User: The target is a metalloregulator ArsR/SmtB family transcription factor from Actinomycetota.

Target sequence: MPKDLNCCSPLSDQRLSKPNTEQLAVGFAALSDPIRLKVFNIIASSPTEEVCACNLVKPVGRSQPTVSHHLKVLREAGLITSTKRGTWVWYRINTDRLSELRDVLR

Starting nanobody: QVQLQESGGGLVQAGGSLRLSCAASGSTSSINNWGWYRQAPGKEREFVAAINYDGGTEYADSVKGRFTISRDNAKNTVYLQMNSLKPEDTAVYYCAVKLRGRILDRYWGQGTQVTVSS

Backbone model:
């Protein structure tokens, strides 16, 4: 795809509504922690597009409660969704929500 | 951009073997992982196997022990060795890659047909 809009939108010509700005800020803030971004990236890069909570602790290199905290923050910001399967929760990227954040930066 | 070319598909009898190849060209230095996926007629595309930049592999349960993913970094090529093929393995097989820093995007090849006859 060509790069259609790299240079040309003056900031003064685009305005975000106050509720949209607050919603977007929650999403960006959720991604601003280095450990939480690592958690997010592992989920986003999964070949099956989902990851079991059981498989996150080792690659993140933190305790299970710490990983669970970061997952909660991502989920509450709407960036991941969850499904319980037996004793474990599985996580997926919320692509609609992530696209909202991407589109602000385009 | 990254471009992917699959090859090695064909018709094979049940119990036989095939080796699929996927060669990448273009901006290949940022490839984070390689994957094989398949889609049978009337079904959703499903994950088959993946290999990460550090060599770690992952397999769908339906192919474990029969399929092996490998790569040749010098050739920017990933392989899928498929042994003990079953009619249920009949599908179009797609190679896909994920690039570092492009977390929303997976880049797909055109696919290669594998048909397993009984």

Model: All structures and binding effects discussed here are computed predictions, not measurements.

User: Numbering each chain sequentially, what do the binder mutations E58->W in CDR2 and L104->V in CDR3 do?

Model: The starting nanobody has no reliable placement on the target, so its contacts are unknown. The predicted effect is negative. The variant cannot be placed either, leaving no structural explanation, and the start remains the parent.

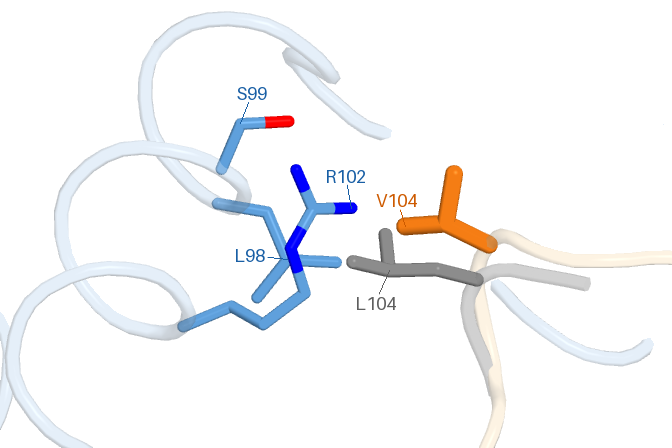
L104->V near target L98, S99 and R102, with the old side chain gray, the new one orange and target residues blue. Dashes in these pictures mark polar contacts in a single prediction; a bond that most other predictions lack is treated as absent in the text.

User: What about N32->L and N33->W in CDR1?

Model: Neither asparagine has known contacts. This pair is predicted to strengthen binding and becomes the parent. A defined pose emerges, with W33 hydrogen-bonding to the backbone of target S45 and resting against P47, while L32 only grazes S45. Aromatic rings pack well on proline, so W33 plausibly anchors this target loop, though the step does not separate the mutations.

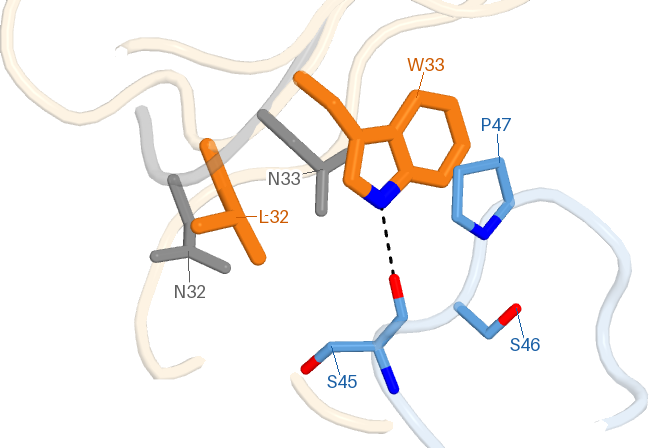
N32->L and N33->W beside target S45, S46 and P47.

User: How does R106->K in CDR3 fare?

Model: R106 hydrogen-bonds to the backbone of target S46 and lies against E49, forming a salt bridge. Predicted binding is essentially unchanged, and the parent stays. Lysine keeps only the salt bridge, suggesting that arginine's other contacts add little.

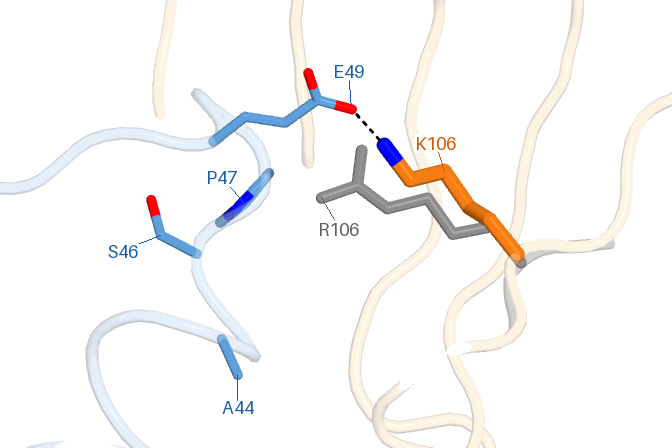
R106->K with target A44, S46, P47 and E49.

User: And E58->R with I103->R in CDR3?

Model: E58 brushes target P47 and T48, while I103 sits against target F40. The variant is a far poorer predicted binder and is dropped. It has no dependable pose. A charge beside the nonpolar F40 may be costly, but either arginine could be responsible.

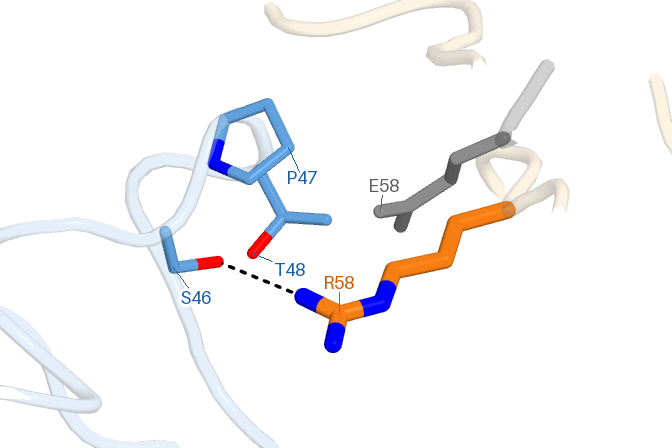
E58->R near target S46, P47 and T48.

User: What happens with N52->F in CDR2?

Model: N52 has no consistent target contact. The variant is predicted to bind more tightly and becomes the parent. F52 joins W33 against target P47, probably covering more of its nonpolar ring. CDR3 shifts too: I103 gains target N41, and L104 trades target R102 for F40.

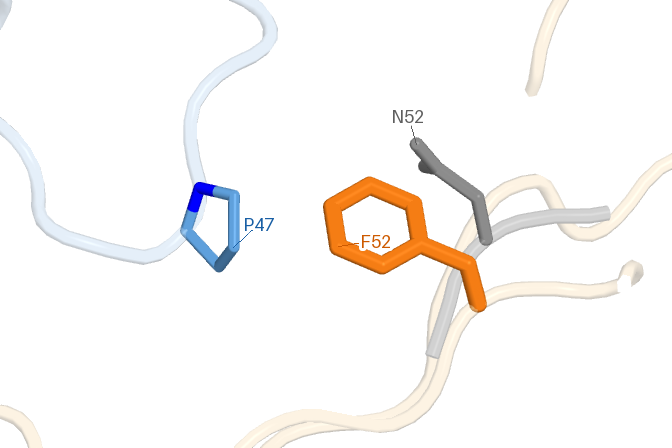
N52->F beside target P47.

User: What do W33->M and R106->L do together?

Model: W33 contacts target P47 and the S45 backbone. R106 here bonds to the backbone of target A44 and S46 and pairs with E49. The predicted effect is strongly negative, so the parent stays. No reliable pose remains, perhaps because neither replacement side chain can donate those hydrogen bonds.

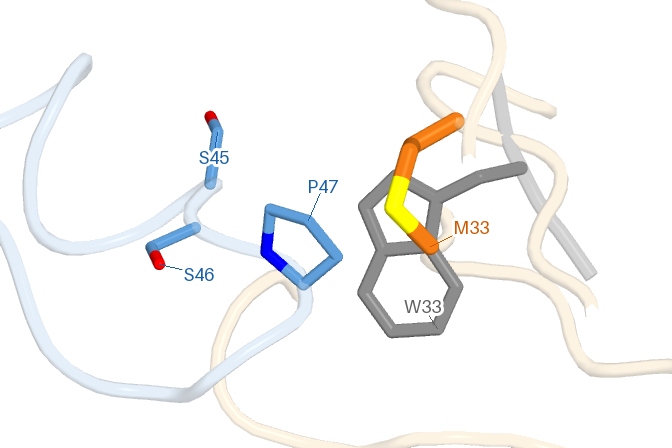
W33->M with target S45, S46 and P47.

User: How about I103->S?

Model: I103 lies against L37, F40 and N41 on a target helix. The mutation is predicted to weaken binding and is not kept. Serine makes no lasting contact, although L104 picks up target A44. It is probably too small and polar to cover this largely hydrophobic patch.

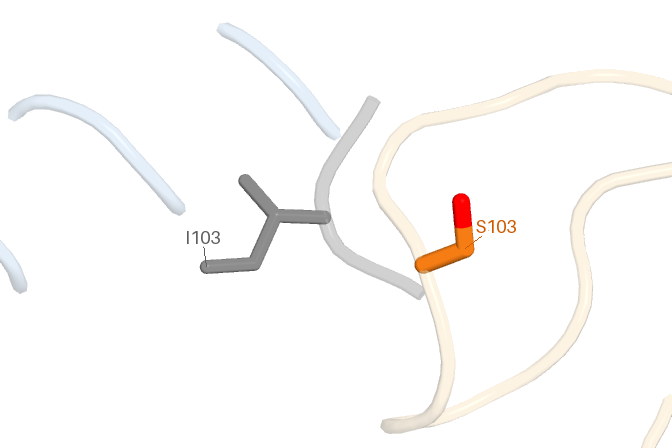
I103->S, with the old binder laid onto the new pose.

User: What about W33->M with K98->N in CDR3?

Model: W33 holds target S45 and P47, while K98 only skims target A44 and S45. This variant is predicted to bind much more weakly and is discarded. It cannot be placed with confidence. Both steps containing W33->M lose the pose, which points to the tryptophan, though neither isolates it.

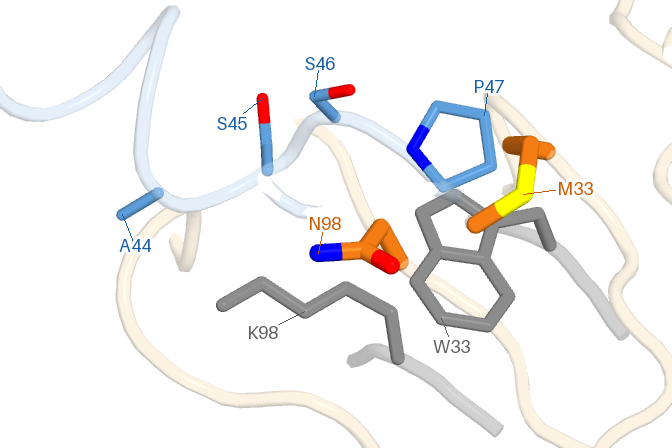
W33->M and K98->N near target A44, S45, S46 and P47.

User: What does I103->W do?

Model: The isoleucine touches target L37, F40 and N41. The predicted effect is positive, and this becomes the parent. W103 keeps L37 and F40, reaches target L31, A44 and L98, and hydrogen-bonds to N41. Binder L104 moves off F40 and gains target T95, S99 and R102. The large indole likely fills the hydrophobic patch better while offering its NH to a polar neighbor.

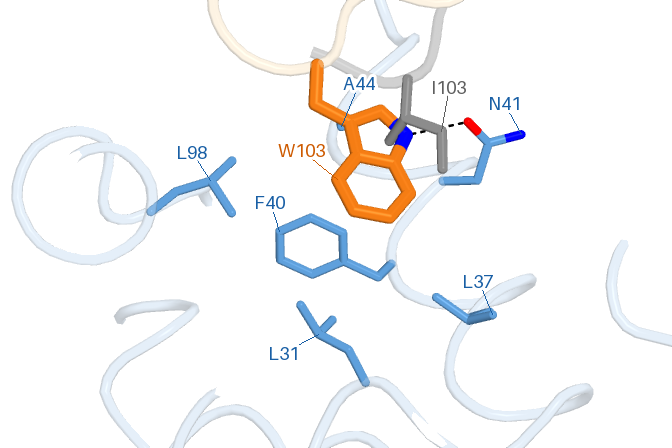
I103->W among target L31, L37, F40, N41, A44 and L98.

User: And K98->W?

Model: In this parent, K98 hydrogen-bonds to the backbone of target A44. The mutation is predicted to weaken binding greatly, so lysine stays. The variant has no trustworthy pose. Losing that bond, or forcing a rigid ring into the space of a flexible chain, could explain it.

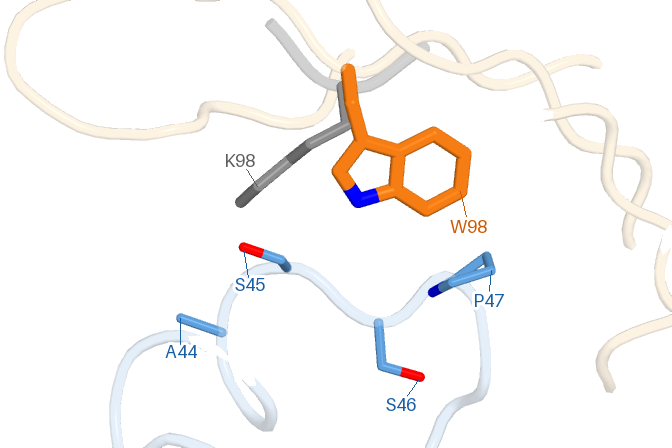
K98->W laid onto the earlier design's pose, with target A44, S45, S46 and P47.

User: What comes of L104->D with R106->L?

Model: L104 nestles against target T95, L98, S99 and R102, and R106 bonds to the backbone of target S46. The result is a poorer predicted binder, and the parent stands. D104 keeps L98 and R102 and forms a salt bridge with the latter, but loses T95 and S99. L106 has no steady partner. The new charge pair apparently cannot repay the combined losses.

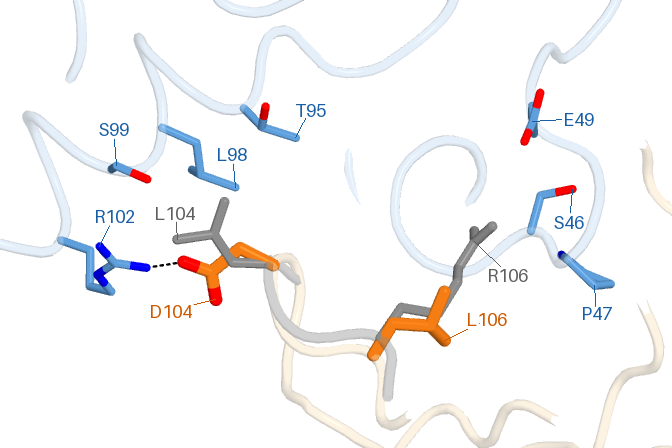
L104->D and R106->L with target S46, P47, E49, T95, L98, S99 and R102.

User: How do W103->L and R106->A fare?

Model: W103 spans target L31, L37, F40, A44 and L98 and bonds to N41, while R106 bonds to target S46. The pair is predicted to bind more weakly and is set aside. L103 reaches only F40, N41 and A44, without the hydrogen bond, and A106 makes no regular contact. Leucine may be too small for the patch despite being hydrophobic.

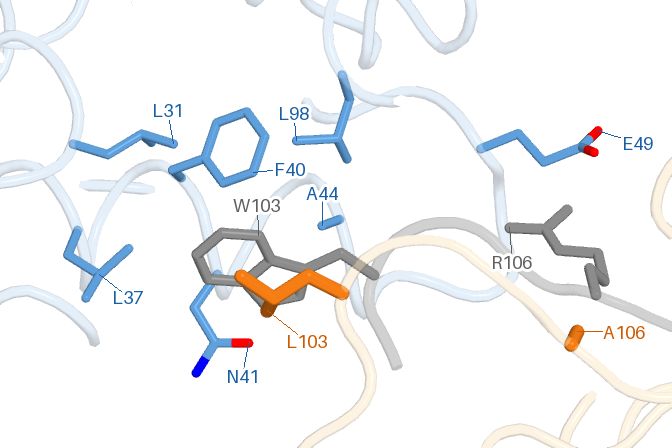
W103->L and R106->A with target L31, L37, F40, N41, A44, E49 and L98.

User: What about Y53->S in CDR2, together with E58->L and R106->A?

Model: Y53 has no stable target contact, E58 lightly touches target P47 and T48, and R106 bonds to target S46. The variant is a better predicted binder, and all three mutations pass into the parent. L58 settles against T48, possibly favoring its methyl group, while S53 and A106 make no steady contacts. No single mutation can be credited, but R106 looks dispensable, which suggests that W103->L drives the previous step's loss.

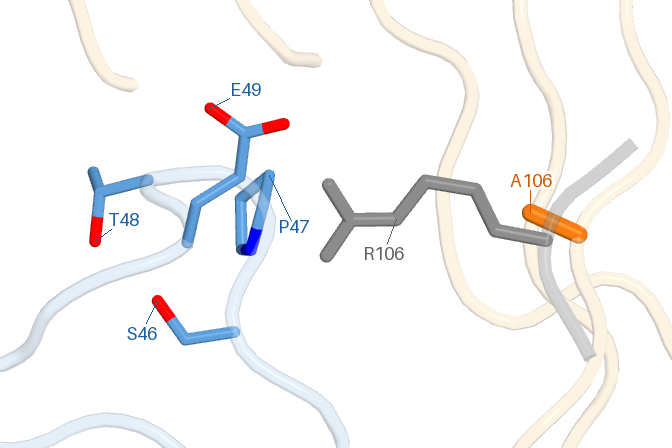
R106->A near target S46, P47, T48 and E49.

User: What does L104->T do?

Model: L104 still lies against target T95, L98, S99 and R102. The predicted effect is strongly negative, and leucine is retained. Threonine touches only target F40 and L98. Shorter and more polar, it probably cannot extend along that helix face.

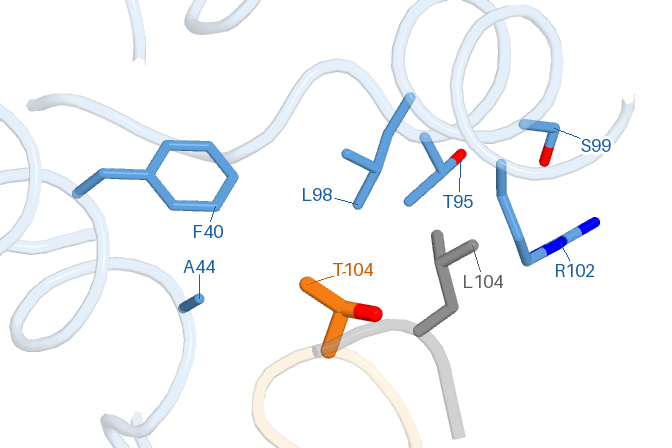
L104->T with target F40, A44, T95, L98, S99 and R102.

User: And G56->S in CDR2?

Model: G56 has no persistent contact with the target. The predicted effect is about neutral, so the parent is unchanged. Serine finds no partner either, consistent with a position outside the interface.

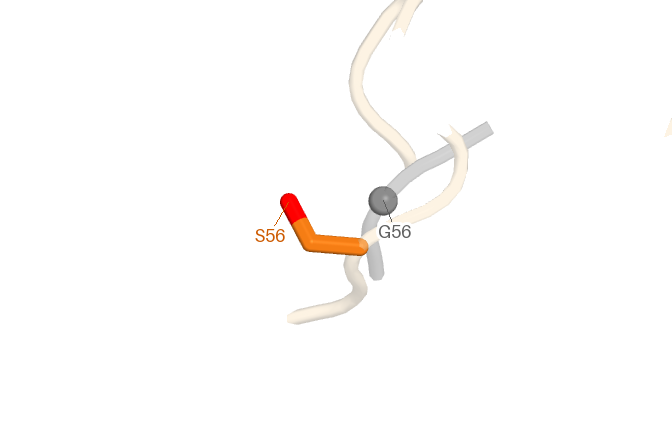
G56->S, with no target residue close enough to draw.

User: What happens with F52->M and W103->N?

Model: F52 rests on target P47, while W103 covers target L37, F40, A44 and L98 and bonds to N41. The variant is predicted to bind far more weakly and is not kept. It has no credible pose, likely because aromatic packing disappears from both the loop and the helical patch, though each mutation's share is unknown.

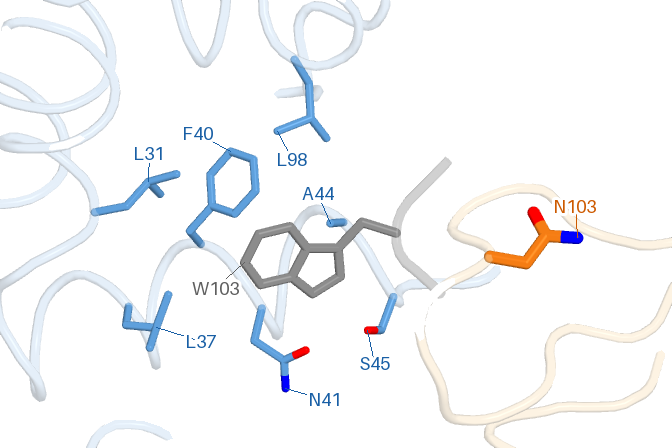
W103->N laid onto the earlier design's pose, with target L31, L37, F40, N41, A44, S45 and L98.

User: Which design is best overall?

Model: It carries N32->L, N33->W, N52->F, Y53->S, E58->L, I103->W and R106->A. It is a far better predicted binder than the start, with moderate confidence in its modelled interface.

Its sequence: QVQLQESGGGLVQAGGSLRLSCAASGSTSSILWWGWYRQAPGKEREFVAAIFSDGGTLYADSVKGRFTISRDNAKNTVYLQMNSLKPEDTAVYYCAVKLRGRWLDAYWGQGTQVTVSS

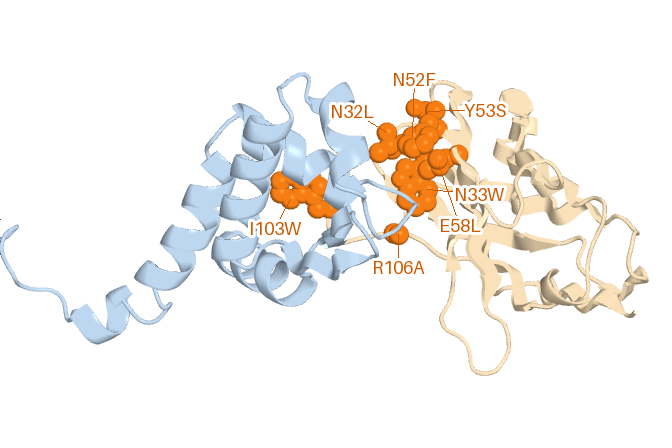
The final complex, with the target pale blue, the binder pale orange and side chains that differ from the start as orange spheres.

User: What does this target want from a binder?

Model: The predictions favor nonpolar packing on two surfaces, supported by hydrogen bonds. On the target's helices, they favor tryptophan at binder position 103, covering the patch around F40 and bonding to N41, and leucine at 104, against T95, L98, S99 and R102.

On the target's loop, they favor aromatics at binder positions 33 and 52 around P47, with W33 also bonding to the S45 backbone, and possibly leucine at 58 against T48. Unchanged binder residues complete this grip: F47 and A50 contact target P47, Y37 bonds to its backbone, and R45 pairs with target E49.

The predictions disfavor small or polar side chains at binder positions 103 and 104, tryptophan at 98, and probably the loss of W33. A positive charge at 106 appears optional.